User: The target is small ribosomal subunit protein eS24 from Methanococcus aeolicus. Where does this 92-residue minibinder sit on it?

Target: MEIKITSDRANPLLHRREVKFIANYDGTTPSVNEIKMKITAMLNADKSLTIVDSICQEYGNTESLGYVKIYDDEKSMNLFEKKSVLEKNKIEEAETTEEDGE

Starting binder: DLMLTMMFNIMKALLRALYRKKAELIRKKKKRPSKYLDKQIGLSSLLIEQAKKAINILYKGIYGSKRDRRIAEDNGENIADLMDAIRKFLNN

Folding the sequences together gives this model.
């Protein structure tokens, strides 16, 4: 999986950094966790403050357009983001410790 | 210039809607307190504060110096993102 950052802009009005990217991959669409790990490593960003907001697969292509938000602090992140999005971004890391398969 | 004026008028309308939404949330909390409502009231307060900052930036860009106009133009995309965040909040 290869990620190209197409936009990277600080937004003090929203207490976060707005990052847009293109992901190129073979096979299945990358998970939120895979994207989060790659993006945070590329940008030297704090994983706990990084929210993968949306991933949209381009029709007929093995690439996706995505949007990541990197917050200034946990308070702002918890205020702006829906609980479901926060859980998806946090639980994704814990999910690697296997649960049951059904 | 026309873009700045349009953004200014839109942001003022959003600020009014935010005040109405916050009042509604406070009334709902009085009837049935919840952590969800506390979060929504907190977010509404933050968005109101940021909307006021954006309005000030836009006002200065329309009526102020050449530097003020440049600052408003440089913040255009950030203010547009704030508008989107407010719209999502109001539609939630």
């Amino acid at each position: 999986m290869e990620i190209k950052i197409t936009s990277d802009r600080a937004n003090p009005l929203l207490h976060r950094r707005e990052v847009k990217f293109i992901a190129n991959y073979d096979g299945t669409t990358p998970s939120v966790n895979e994207i989060k790990m790659k993006i945070t490593a590329m940008l030297n960003a704090d994983k706990s403050l990084t929210i993968v907001d949306s991933i949209c697969q381009e029709y007929g292509n093995t690439e996706s357009l995505g949007y990541v938000k990197i917050y200034d602090d946990e308070k702002s992140m918890n205020l702006f983001e829906k609980k479901s999005v926060l859980e998806k971004n946090k639980i994704e890391e814990a999910e690697t410790t296997e649960e049951d398969g059904e | 210039d026309l873009m700045l004026t349009m953004m200014f008028n839109i942001m003022k309308a959003l600020l009014r809607a935010l005040y109405r939404k916050k009042a509604e949330l406070i009334r709902k909390k009085k009837k049935r307190p919840s952590k969800y409502l506390d979060k929504q009231i907190g977010l509404s307060s933050l968005l109101i504060e940021q909307a006021k900052k954006a309005i000030n930036i836009l006002y200065k860009g329309i009526y102020g110096s050449k530097r003020d106009r440049r600052i408003a133009e440089d913040n255009g995309e950030n203010i547009a993102d704030l508008m989107d965040a407010i719209r999502k909040f109001l539609n939630n």

Reply: Its second and third helices cover a hydrophobic patch formed by target Leu13, Leu14, Leu79 and Phe80, beside strands bearing Arg9, Arg16 and Glu18. Every structure, gain, loss and unchanged result here is computed rather than measured.

User: Each round mutates the parent, the best binder so far. Do glutamate in place of Lys53, histidine in place of Asn78 and valine in place of Ile79 cost any binding?

Reply: Yes, predicted binding falls sharply, with no reliable pose. Binder Asn78 hydrogen-bonds to target Arg9, Ala10 and Asn11 in the parent, while the other two only graze target Leu13. Disrupting that network is a plausible cause, though untested alone.

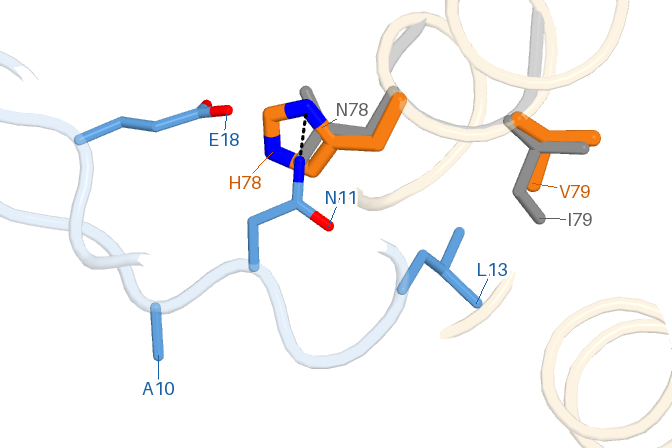
Histidine in place of Asn78 and valine in place of Ile79 near target Ala10, Asn11 and Leu13, with old side chains gray, new ones orange and target residues blue. The close-ups each come from a single predicted structure, whose polar contacts are dashed; the text follows the consensus of the predictions, so the two can differ.

User: What happens with threonine in place of Asn78 and phenylalanine in place of both Ile79 and Asn92?

Reply: Predicted binding likely stays put. Binder Thr78 hydrogen-bonds to target Asn11 and rests against Leu13 and Leu14, while neither phenylalanine makes lasting contact. The pose shifts, and new helix 2 packing may offset the contacts binder Lys39 loses. The parent stays.

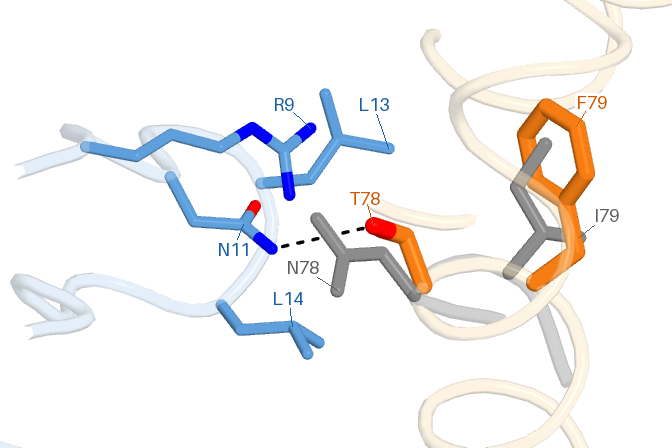
Threonine in place of Asn78 and phenylalanine in place of Ile79, with target Arg9, Asn11, Leu13 and Leu14.

User: Is binding worse or better with aspartate in place of Glu77 and glutamate in place of Ala85?

Reply: Better, by prediction, and this becomes the parent. On helix 3, Ala85 hardly reaches target Leu14, whereas Glu85 lies against it and forms a salt bridge with target Arg16. That may outweigh the bridge to target Arg9 that the shorter Asp77 loses, though the mutations come together.

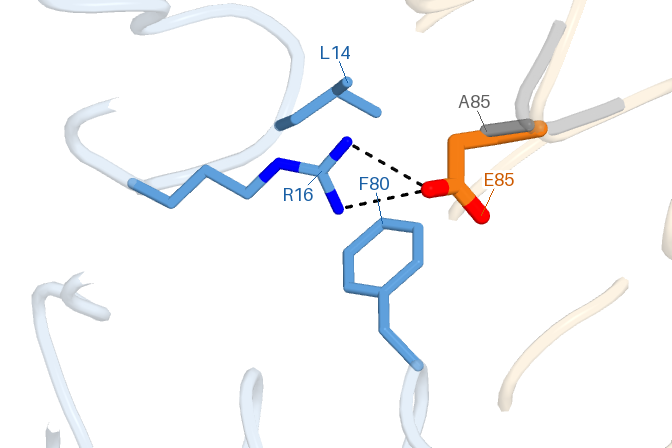
Glutamate in place of Ala85, with target Leu14, Arg16 and Phe80.

User: Do glycine in place of Leu2 and serine in place of Asp81 cost anything?

Reply: No, modelled binding holds, and the parent is unchanged. Binder Asp81 pairs with target Arg9 but sits near the similarly charged Glu18. Serine exchanges both for hydrogen bonds to target Arg16 and Glu18, perhaps an even trade. Binder position 2 is off the interface.

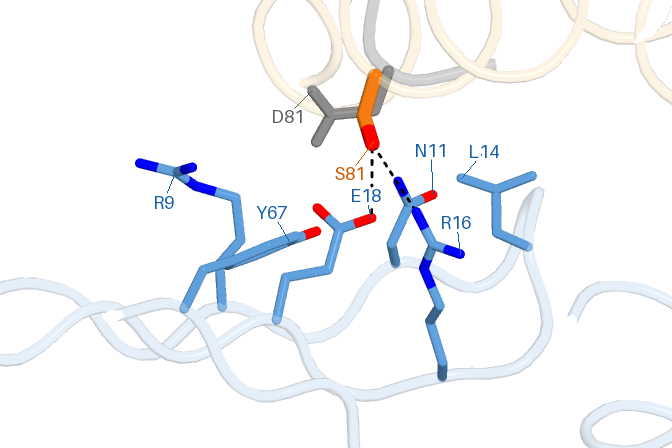
Serine in place of Asp81, with target Arg9, Arg16 and Glu18.

User: What happens with asparagine in place of Asp1, alanine in place of Gly42 and serine in place of Asp81?

Reply: Predicted binding edges up, and all three carry forward. Binder Ser81 again bonds to target Arg16 and Glu18, position 42 still just brushes target Leu79, and position 1 has no stable contact. Since the previous round also includes this serine, the contacts don't explain the gain.

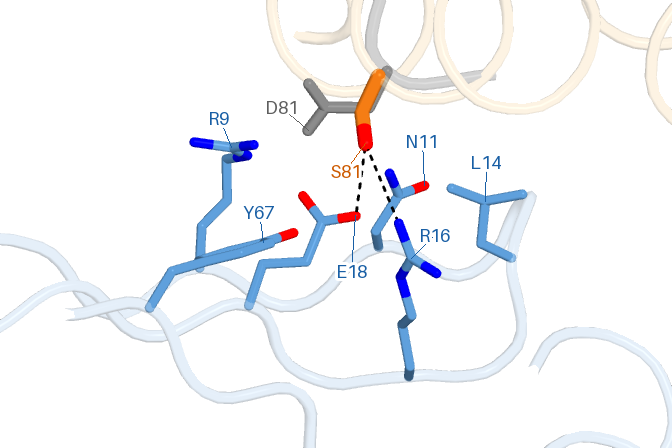
Serine in place of Asp81, among target Arg9, Leu14, Arg16 and Glu18.

User: Is it worse or better with tryptophan in place of Lys39 and isoleucine in place of Leu46?

Reply: Most likely neither, by prediction, so both are dropped. On helix 2, Lys39 hydrogen-bonds to the backbone of target Asn78 and Glu81. Tryptophan instead bonds to the backbone of target Leu79 and leans on Lys82, apparently compensating. Isoleucine preserves leucine's contacts with target Leu79 and Phe80.

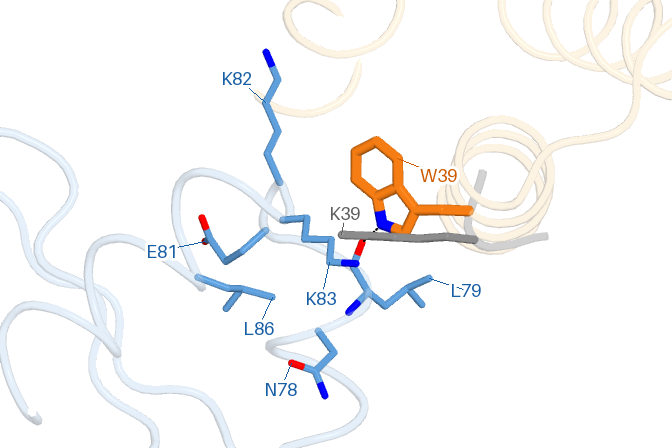
Tryptophan in place of Lys39, with target Asn78, Leu79, Glu81 and Lys82.

User: Do lysine in place of Thr5, serine in place of Arg32 and phenylalanine in place of Met83 cost binding?

Reply: No, computed binding holds. None of these binder positions steadily touches the target before or after, and the parent stands.

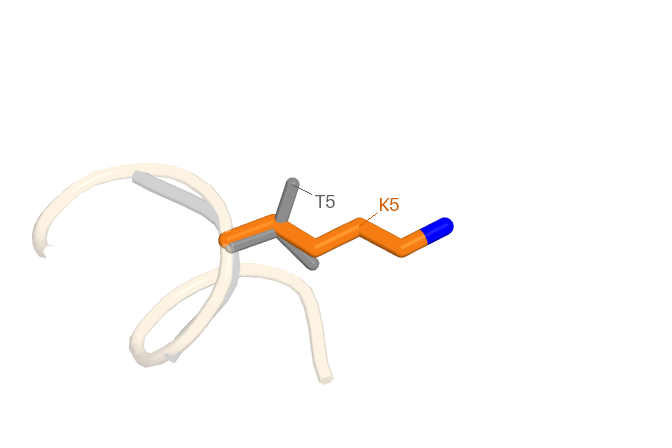
Lysine in place of Thr5, with no target residue near enough to draw.

User: What happens with valine in place of Leu43 and histidine in place of Asn78?

Reply: Expected binding drops steeply, leaving no dependable pose. Binder Leu43 normally nestles against target Leu79 and Phe80, which the shorter valine may struggle to reach. Histidine at binder position 78 now accompanies two large losses while threonine is tolerated, suggesting its ring fits poorly, though neither round isolates it.

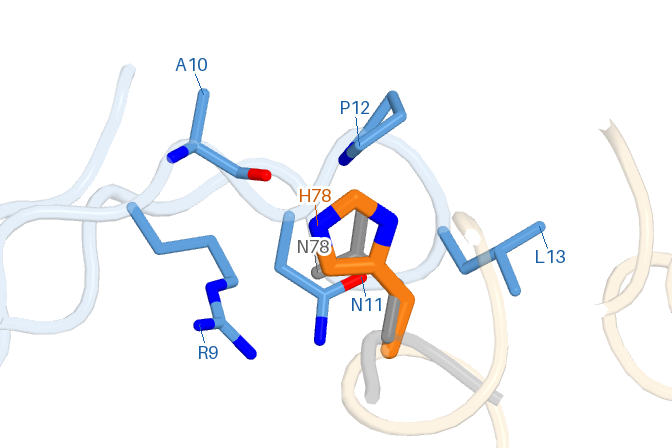
Histidine in place of Asn78, with target Arg9, Ala10 and Asn11.

User: Is binding worse or better with threonine in place of Lys39 and glutamine in place of Asp77?

Reply: Worse, the predictions say. Binder Thr39 loses lysine's bonds to the target backbone and scarcely meets target Leu79, perhaps lacking the reach of lysine or tryptophan. Binder Gln77 gains a hydrogen bond to target Arg9 as binder Asn78 loses its own, so either mutation could contribute.

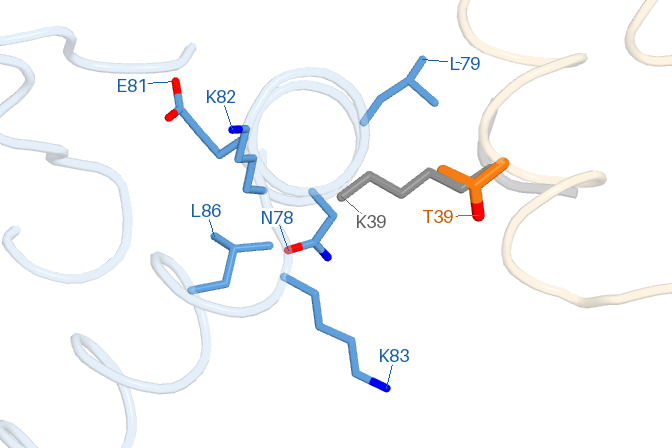
Threonine in place of Lys39, with target Asn78, Leu79 and Glu81.

User: Is there a cost to asparagine in place of Gln40, aspartate in place of Gln50 and glutamate in place of Asp77?

Reply: Yes, a large predicted loss. Binder Gln50 lies against target Leu13 and hydrogen-bonds to its backbone, while aspartate bonds to target His15 instead. Swapping an amide for a charge beside the hydrophobic patch may be responsible, since Glu77 regains its bridge to target Arg9 and position 40 makes no lasting contact.

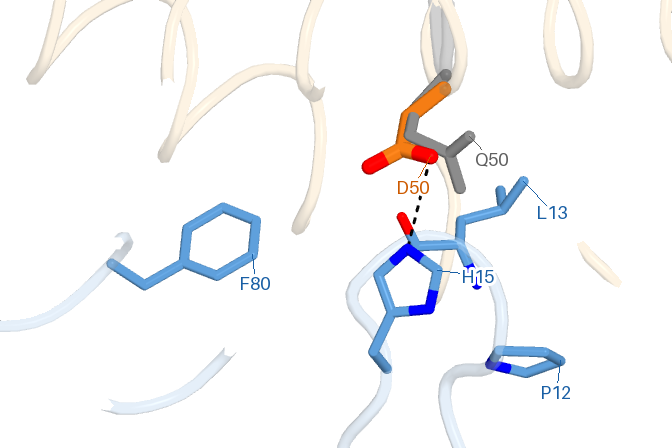
Aspartate in place of Gln50, with target Pro12, Leu13, His15 and Phe80.

User: What happens with asparagine in place of Gln50, lysine in place of Gly76 and phenylalanine in place of Leu82?

Reply: Modelled binding likely stays put, and so does the parent. Binder Asn50 keeps both contacts with target Leu13, supporting a preference for an amide. Phe82 presses more closely on target Leu13 and Leu14 without evident benefit, and Lys76 stays off the interface.

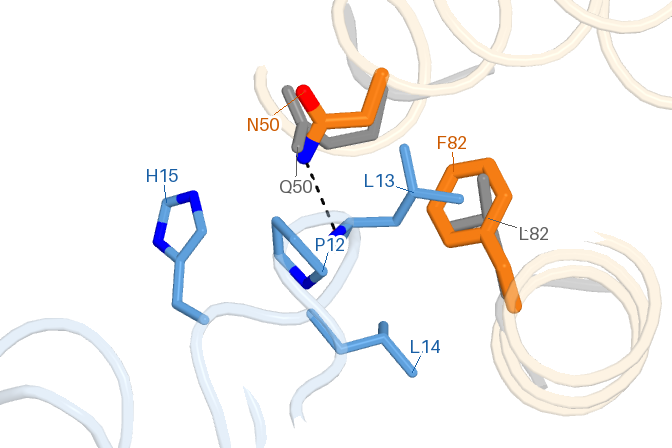
Asparagine in place of Gln50 and phenylalanine in place of Leu82, with target Leu13 and Leu14.

User: Is it worse or better with glutamine in place of Asn1 and isoleucine in place of Phe89?

Reply: Neither, as computed. Both binder positions lack stable target contacts with either side chain, and the mutations aren't kept.

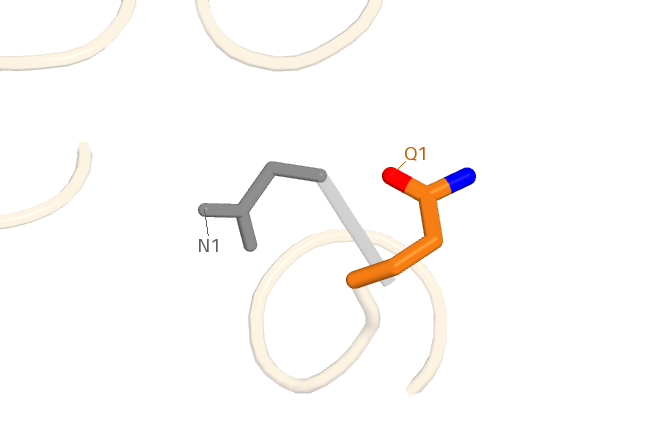
Glutamine in place of Asn1, with no target residue close enough to show.

User: Do alanine in place of Ile62, asparagine in place of Ser65 and glutamate in place of Asp77 cost anything?

Reply: No, predicted binding rises slightly, making this the parent. The longer Glu77 adds a salt bridge to its packing against target Arg9, while the other two don't engage the target. The bridge may help, but it isn't isolated, and an earlier round improves despite losing it.

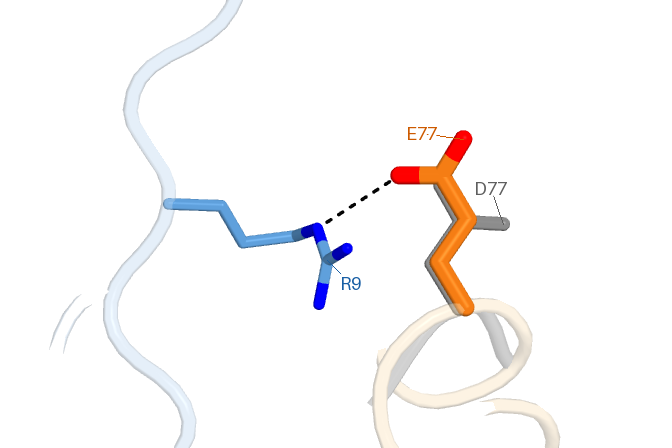
Glutamate in place of Asp77, with target Arg9.

User: What happens with glutamine in place of Glu77, valine in place of Ile79 and tryptophan in place of Glu85?

Reply: Predicted binding plunges, and no trustworthy pose emerges. The binder loses the acids that pair with target Arg9 and Arg16, a likely cause. Tryptophan's bulk or the valine, also present in the first round's loss, could contribute.

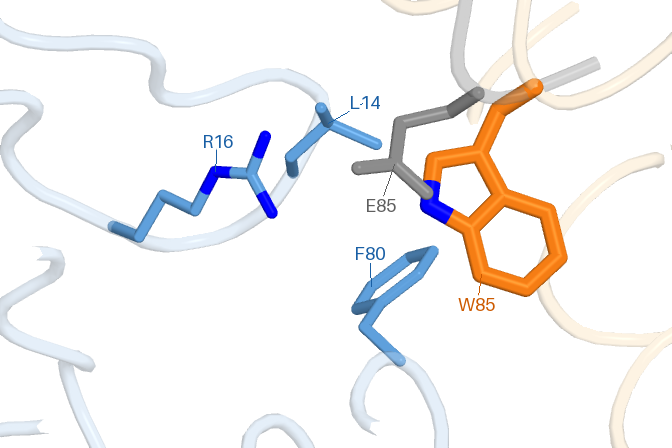
Tryptophan in place of Glu85, with target Leu14, Arg16 and Phe80.

User: Which design is best overall?

Reply: The one from round thirteen: NLMLTMMFNIMKALLRALYRKKAELIRKKKKRPSKYLDKQIALSSLLIEQAKKAINILYKGAYGNKRDRRIAEDNGENIASLMDEIRKFLNN

It carries Asn1, Ala42, Ala62, Asn65, Ser81 and Glu85, with Glu77 restored. It is predicted to bind far better than the start, with a confidently modelled interface.

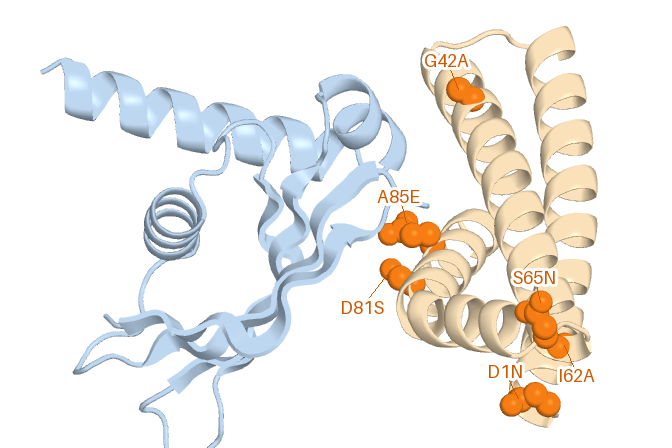
The whole complex, with the target pale blue, the binder pale orange and side chains that differ from the start as orange spheres.

User: What does this target want from a binder?

Reply: On helix 2, the predictions favor a long hydrogen-bond donor at 39, hydrophobic side chains of leucine's size at 43 and 46 against target Leu79 and Phe80, and an amide at 50 for target Leu13. On helix 3, they favor glutamates at 77 and 85 for target Arg9 and Arg16, and compact polar residues such as asparagine at 78 and serine at 81.

They argue against histidine at 78, aspartate at 50, threonine at 39, valine at 43 or 79, and removing both glutamates, although each warning rests on mutations made in combination.